User: How does this starting antibody Fv sit on its target, a DUF4760 domain-containing protein from Pseudomonadota?

Target: MQRQRATIDLLLQENQDKELTNAMLIIAKLPKNASFLDYLDVSEEEQNEHKKATKNAIRTLLNRYEFIALGIKYGAFEERIYKELQYSNVMNVWINAKPLIMELRRRKNKNTYFQEFEQLADKWGKDPLKSHKNT

Starting design: VH: QVQLQESGAGLVKPSETLSLTCGVAGGSISTYDWSWIRQPPGKGLEWIGEINSSGRTYYNPSLKSRVTISVDTSKSQFSLKLSSVTAADTAVYYCARLINTFFFPSGFKYWGQGTLVTVSS VL: DIQMTQSPSILSASVGDRVTITCRASQSSIWSLAWYQQKPGKAPTLVIYDFDELASGVPSRFSGTESGTEFTLTISSLQPDDFATYYCQQNFLFLVTFGQGTKLEIK

Modelled complex:
Amino acid sequence: MQRQRATIDLLLQENQDKELTNAMLIIAKLPKNASFLDYLDVSEEEQNEHKKATKNAIRTLLNRYEFIALGIKYGAFEERIYKELQYSNVMNVWINAKPLIMELRRRKNKNTYFQEFEQLADKWGKDPLKSHKNT
Amino acid sequence: QVQLQESGAGLVKPSETLSLTCGVAGGSISTYDWSWIRQPPGKGLEWIGEINSSGRTYYNPSLKSRVTISVDTSKSQFSLKLSSVTAADTAVYYCARLINTFFFPSGFKYWGQGTLVTVSS
Amino acid sequence: DIQMTQSPSILSASVGDRVTITCRASQSSIWSLAWYQQKPGKAPTLVIYDFDELASGVPSRFSGTESGTEFTLTISSLQPDDFATYYCQQNFLFLVTFGQGTKLEIK
Repeated sequence: MQRQRATIDLLLQENQDKELTNAMLIIAKLPKNASFLDYLDVSEEEQNEHKKATKNAIRTLLNRYEFIALGIKYGAFEERIYKELQYSNVMNVWINAKPLIMELRRRKNKNTYFQEFEQLADKWGKDPLKSHKNT
Repeated sequence: QVQLQESGAGLVKPSETLSLTCGVAGGSISTYDWSWIRQPPGKGLEWIGEINSSGRTYYNPSLKSRVTISVDTSKSQFSLKLSSVTAADTAVYYCARLINTFFFPSGFKYWGQGTLVTVSS
Repeated sequence: DIQMTQSPSILSASVGDRVTITCRASQSSIWSLAWYQQKPGKAPTLVIYDFDELASGVPSRFSGTESGTEFTLTISSLQPDDFATYYCQQNFLFLVTFGQGTKLEIK
């Protein structure tokens, strides 16, 4: 009802969100041997615009999925609906971001950075999206 | 070095629109996040809003109905418009750049020197 | 909205003192916290960002800590240049709030 409508509206907004779609395009164009870790040490004084844009794209995706995970946790969004449409995107970003997130936590001595995104991705990893043919 | 400079009219009549521009020198405007902050004389800091590198804006909920922040990349400038001003909008206005981290948006690393805008008949 | 309450409002101290300024958030889930120093007639300057990271060029006598909803700025040995007004600043859900400020005065 209200939660399902809010989740559908979020998904429609995400399809029109230039910030999100540009971030996904930047990540998709990365070389096969690139790691999100390669962007951890991109500094405030970095002159390479592509490195800065890639760092910004990674940050955008991490912040977005932390926000989504919080919204699901507190009942603002319907997890089942979001999962049906976004499972692969969320899980692919988590798999690529996990080494970066773990290094950020080690450097800061904090296990809470992106903890909500991690918990959501762990939950979905243990309960993958099911095929309709087998239900 | 990144340098920020506010400019605009220092006196605005009640009910009119306050309009300020921040010039950015010594760095790219398009890959960073930019904010406006104000400080009434003798009082604390109040965040007005932000525009990020993708053009998305976030505004202080108490001001949201009256605020527009925009960027002009060709001029290396970003701007504040605050409509329907009253004497309560008299303040020193600062532009600032957020520090670029992987964490959620954090502190403001670079600030302009500030410009006083007085709302008076 | 997250409310940030600074204490004390005014702190009197002498050169060489260890001083602590506290900010309390109304919720424990804030995304980031920063501290600023402001001298009369000047723009604020960043001291601490991301809870405990020392900003570039800031003396090592400054440090930040967090514990639950309480965040502290500590100056381990107060210098004459440190007398100023200090503000905390939080971010949650892309919305920014400043504390009301703490004026650090010479005793």

Advisor: All structures and outcomes here are computed, not measured. Binder residues carry HC (heavy chain) or LC (light chain), unprefixed residues are the target's, and numbering is sequential along each chain.

CDR-H3 lays HC F102, HC F103 and HC F104 against a largely helical surface. Around them, HC R56 pairs with D17 and E19, HC R97 with E44, and acidic LC residues with K108 and K110. Edits apply to the parent, the best design so far.

User: HC F104 rests on N63 and F114. Should HC F104G count as a gain of binding?

Advisor: No, predicted binding is neutral, and the parent stays. Glycine only grazes R59 and N63, suggesting the ring brings little net benefit.

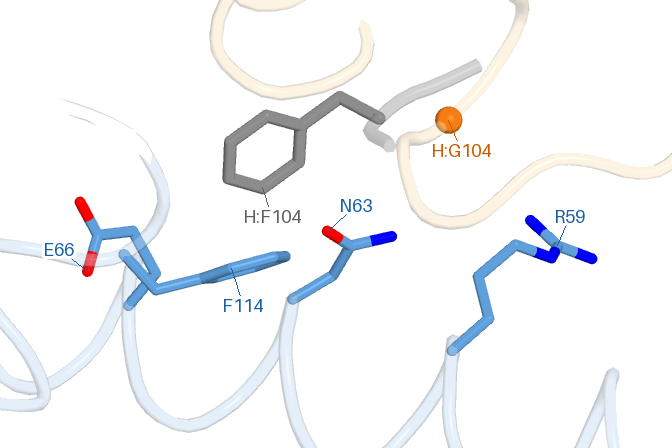
HC F104G near R59, N63 and F114, with the old side chain gray, the new orange and target residues blue. Each close-up shows one of several predicted models, with close polar atoms joined by dashes; the description keeps to bonds found in a majority of the models.

User: LC F51, in CDR-L2, brushes K110 and Y113. How does LC F51M affect the favorability of binding?

Advisor: It is essentially unaffected in the prediction, so the edit is dropped. Methionine just reaches K110, and this marginal contact apparently suits either hydrophobic side chain.

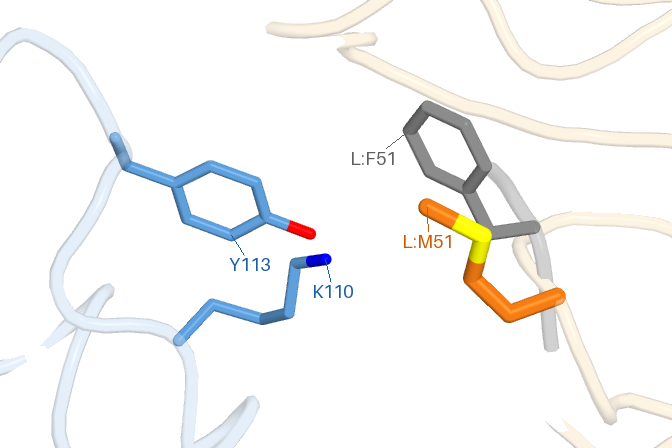
LC F51M beside K110 and Y113.

User: HC R97 salt-bridges E44, and LC L93, in CDR-L3, grazes F67. What consequence do HC R97T and LC L93H have?

Advisor: Predicted binding becomes weaker. No reliable pose emerges. Losing the charge pair may matter, but neither edit is tested alone.

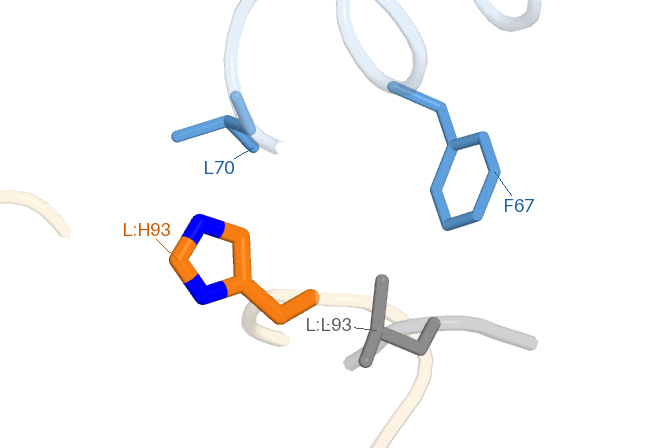
LC L93H beside F67 and L70.

User: HC Y32, in CDR-H1, hydrogen-bonds to the backbone of E44, the partner of HC R97. With HC Y32W and HC R97I, does the binder hold on differently?

Advisor: Yes, it is predicted to lose hold, and its placement is uncertain. Both designs lacking this arginine suffer, hinting that its charge helps beside the target's glutamates.

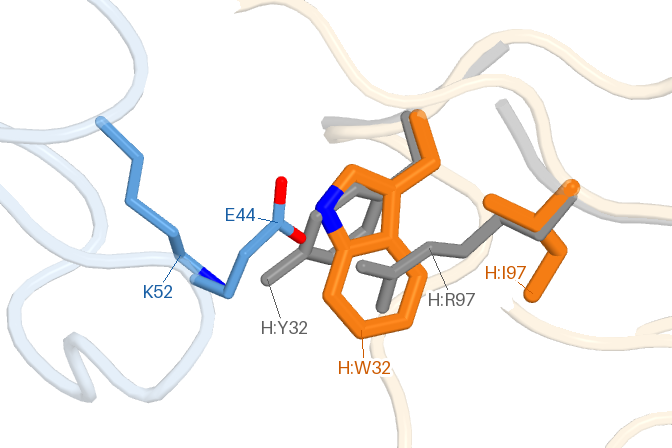
HC Y32W and HC R97I near E44 and K52, laid onto the parent's pose.

User: HC I99 leans on E44 and HC F103 on L104 and Y113, while LC W31, in CDR-L1, lacks a steady contact. Do HC I99N, HC F103E and LC W31M undermine the parent?

Advisor: Yes, predicted binding falls sharply, with no dependable pose. Putting a charge against a hydrophobic patch is a plausible cause, though the three edits are entangled.

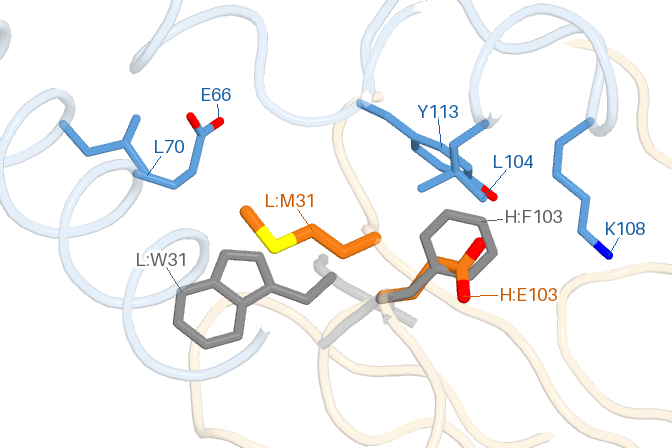
HC F103E and LC W31M with E66, L104 and Y113.

User: Back to HC F104, against N63 and F114. Is binding with HC F104T stronger or weaker?

Advisor: Much stronger in the prediction, and this becomes the parent. Threonine nestles against N63, which now hydrogen-bonds with the backbone at HC T104 and HC F102. LC W31 settles onto N63 and E66, although HC F103 leaves L104. Since glycine was neutral, making room seems insufficient; a compact side chain that still packs probably matters.

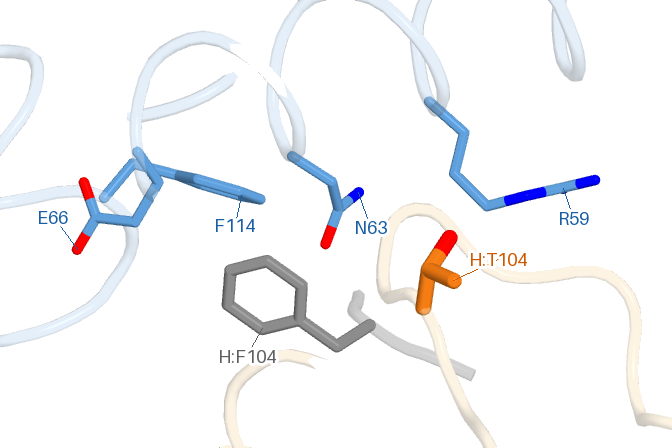
HC F104T among N63, E66 and F114.

User: LC W31 now touches N63, E66, Y113 and F114, and LC D50 salt-bridges K108. Are LC W31Y and LC D50E a gain of binding?

Advisor: No, computed binding is neutral, and neither is kept. Tyrosine hydrogen-bonds to E66 and retains a backbone bond to Y113, while glutamate keeps only a backbone bond to K108. The new polar contact may offset the losses.

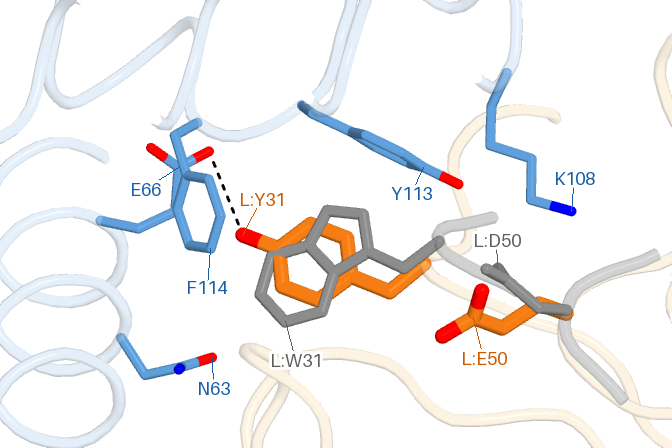
LC W31Y and LC D50E with E66, K108 and Y113.

User: HC T31 makes a backbone bond to N56, and HC F103 lies on Y113 and F114. How do HC T31Q and HC F103T affect favorability?

Advisor: It is predicted to go down. Glutamine adds contacts with K52, A53 and N56, but threonine keeps only Y113, and HC F102 loses L104 and its bond to N63. Removing the ring may cost more than glutamine adds.

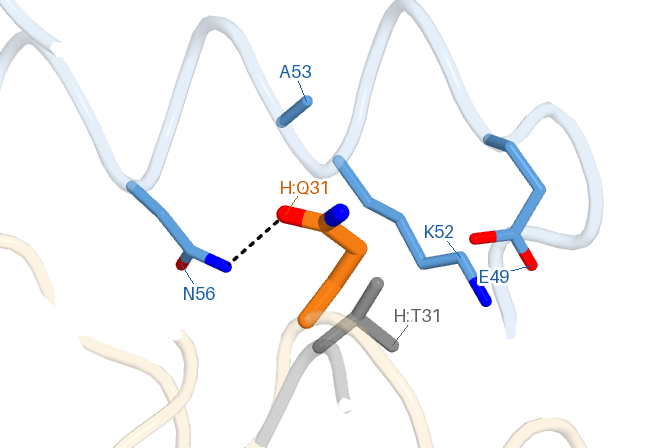
HC T31Q near K52, A53 and N56.

User: HC F102 sits among Y39, L40, K55, I58, L100 and L104. What does HC F102L do to binding?

Advisor: Modelled binding becomes weaker. Leucine lies against L104 and K108, HC F103 moves onto L40, K55 and I58, and the loop loses hydrogen bonds to K55 and R59. The larger, flat ring probably seats the loop better.

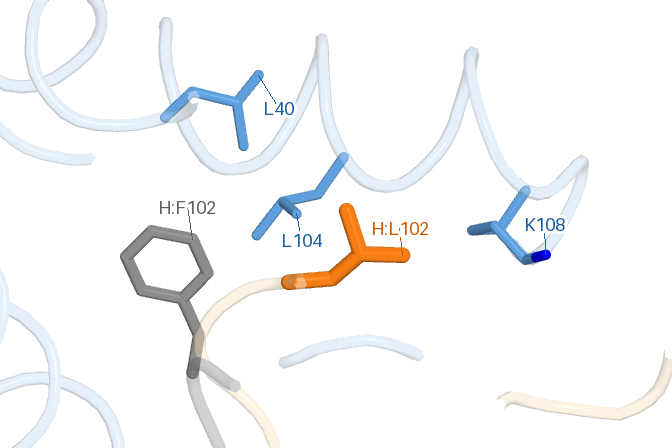
HC F102L near L40, L104 and K108, with the parent laid onto the new pose.

User: HC Y32 bonds to E44 and K52, the HC T101 backbone bonds to R59, and LC E53 pairs with K108. Do HC Y32H, HC T101E and LC E53Q change the hold?

Advisor: Yes, it is predicted to hold better, and all three enter the parent. The pose shifts: histidine meets E44 and hydrogen-bonds to E45, HC E101 makes a backbone bond to K108, and LC Q53 has no lasting contact. HC F102 reaches R107, while HC F103 occupies the pocket around I58. Moving a negative charge into CDR-H3 may suit the basic R107 and K108, but no single edit can take credit.

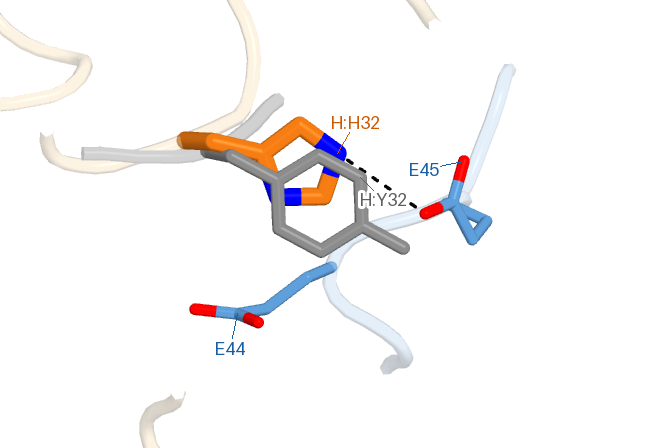
HC Y32H beside E44 and E45, with the parent laid onto the new pose.

User: HC S53, in CDR-H2, hydrogen-bonds to N56, while HC T104 now bonds to K108 and touches Y113. Do HC S53H and HC T104D undermine this?

Advisor: Yes, predicted binding declines. Histidine bonds to R59 and T60 and aspartate to Y113, but the hydrogen bonds to K108 from HC T104 and HC E101 disappear. Aspartate lacks threonine's methyl group and may fit less well.

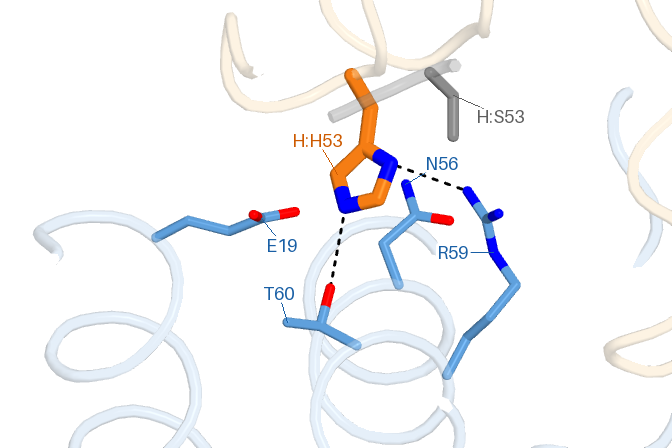
HC S53H near N56, R59 and T60.

User: HC T104 contacts K108 and Y113, and LC W31 spans E66, T112, Y113 and F114. With HC T104P and LC W31Q, stronger or weaker?

Advisor: Far weaker, by prediction, with no trustworthy pose. Proline restricts the backbone and glutamine gives up a broad aromatic face, so either could be responsible.

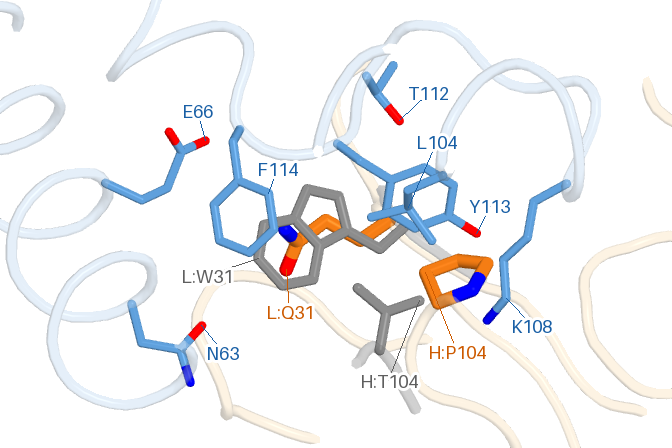
LC W31Q and HC T104P near K108, Y113 and F114, laid onto the parent's pose.

User: HC F103 nestles among Y39, L40, K55, I58, R59 and L100, and LC L93 meets N63, E66 and F67. Do HC F103D and LC L93T gain binding?

Advisor: No, the predicted loss is large, and no pose is convincing. Burying aspartate in a mostly nonpolar pocket is likely costly, and shortening the leucine may contribute.

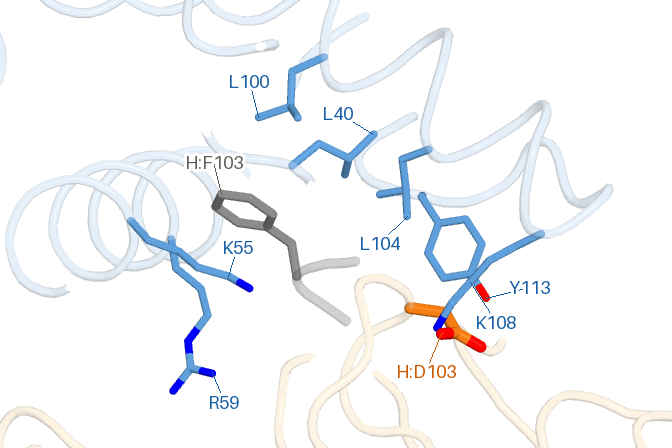
HC F103D near L40, K55 and L100, laid onto the parent's pose.

User: HC S53 bonds to N56, and LC N91, in CDR-L3, has no consistent contact. How does favorability respond to HC S53M and LC N91S?

Advisor: It goes up in the prediction, and both are carried forward. Methionine lies against N56, HC S54 takes over the hydrogen bond, and HC E101 gains packing against K108. Adding contact while keeping N56 bonded may explain it, though LC S91, still without a steady contact, could act indirectly.

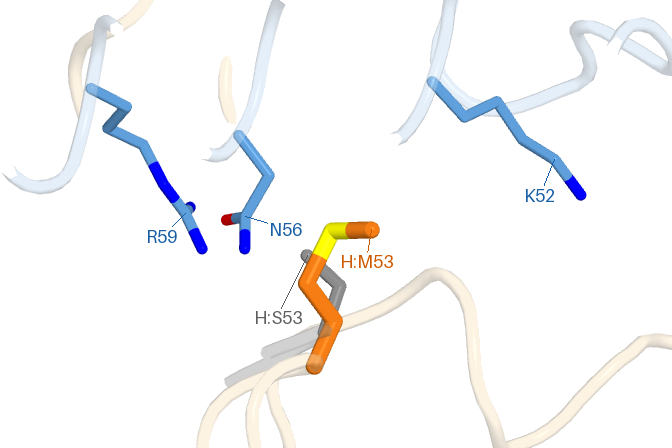
HC S53M near K52, N56 and R59.

User: HC I99 grazes E44, and LC F94 rests on F67. Do HC I99L and LC F94E undermine the parent?

Advisor: Yes, expected binding drops. Leucine still only brushes E44, glutamate trades F67 for a hydrogen bond to N63, and HC E101 loses K108. The polar bond is probably a poor substitute for aromatic packing.

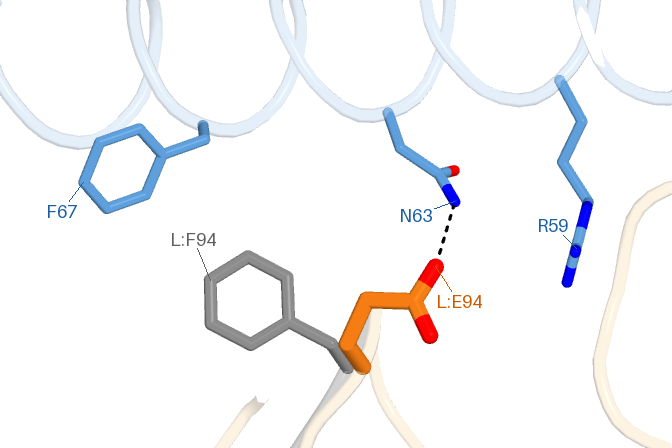
LC F94E near N63 and F67.

User: Which design comes out best overall?

Advisor: The one with HC Y32H, HC S53M, HC T101E, HC F104T, LC E53Q and LC N91S. It is predicted to bind far better than the start, with a confidently modelled interface.

Final design: VH: QVQLQESGAGLVKPSETLSLTCGVAGGSISTHDWSWIRQPPGKGLEWIGEINMSGRTYYNPSLKSRVTISVDTSKSQFSLKLSSVTAADTAVYYCARLINEFFTPSGFKYWGQGTLVTVSS VL: DIQMTQSPSILSASVGDRVTITCRASQSSIWSLAWYQQKPGKAPTLVIYDFDQLASGVPSRFSGTESGTEFTLTISSLQPDDFATYYCQQSFLFLVTFGQGTKLEIK

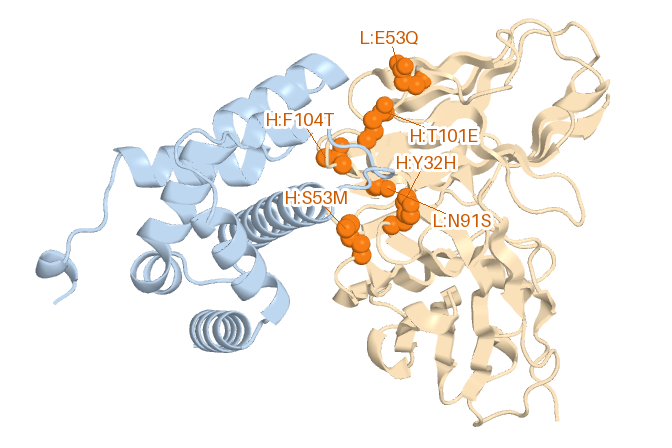
The final complex, with the target pale blue, the binder pale orange and side chains that differ from the start as orange spheres.

User: What does this target want from a binder?

Advisor: The predictions favor an aromatic core: HC F103 in the pocket lined by Y39, L40, I58 and L100, and HC F102 against L104, R107 and K108. Beside them, compact HC T104 is the clearest single gain. LC W31 covers the loop from T112 to F114, where tyrosine also seems tolerated, and hydrophobic LC L93 and LC F94 cover F67.

At the rim, they favor complementary charges: HC R56 with D17 and E19, HC R97 with E44 or E45, LC D50 with K108, and LC E66 with K110. HC H32, HC M53 and HC E101 are supported only in combination with other edits.

They disfavor leucine in place of HC F102. Combined edits also argue against acids replacing HC F103 or LC F94, aspartate or proline replacing HC T104, and removing the charge of HC R97.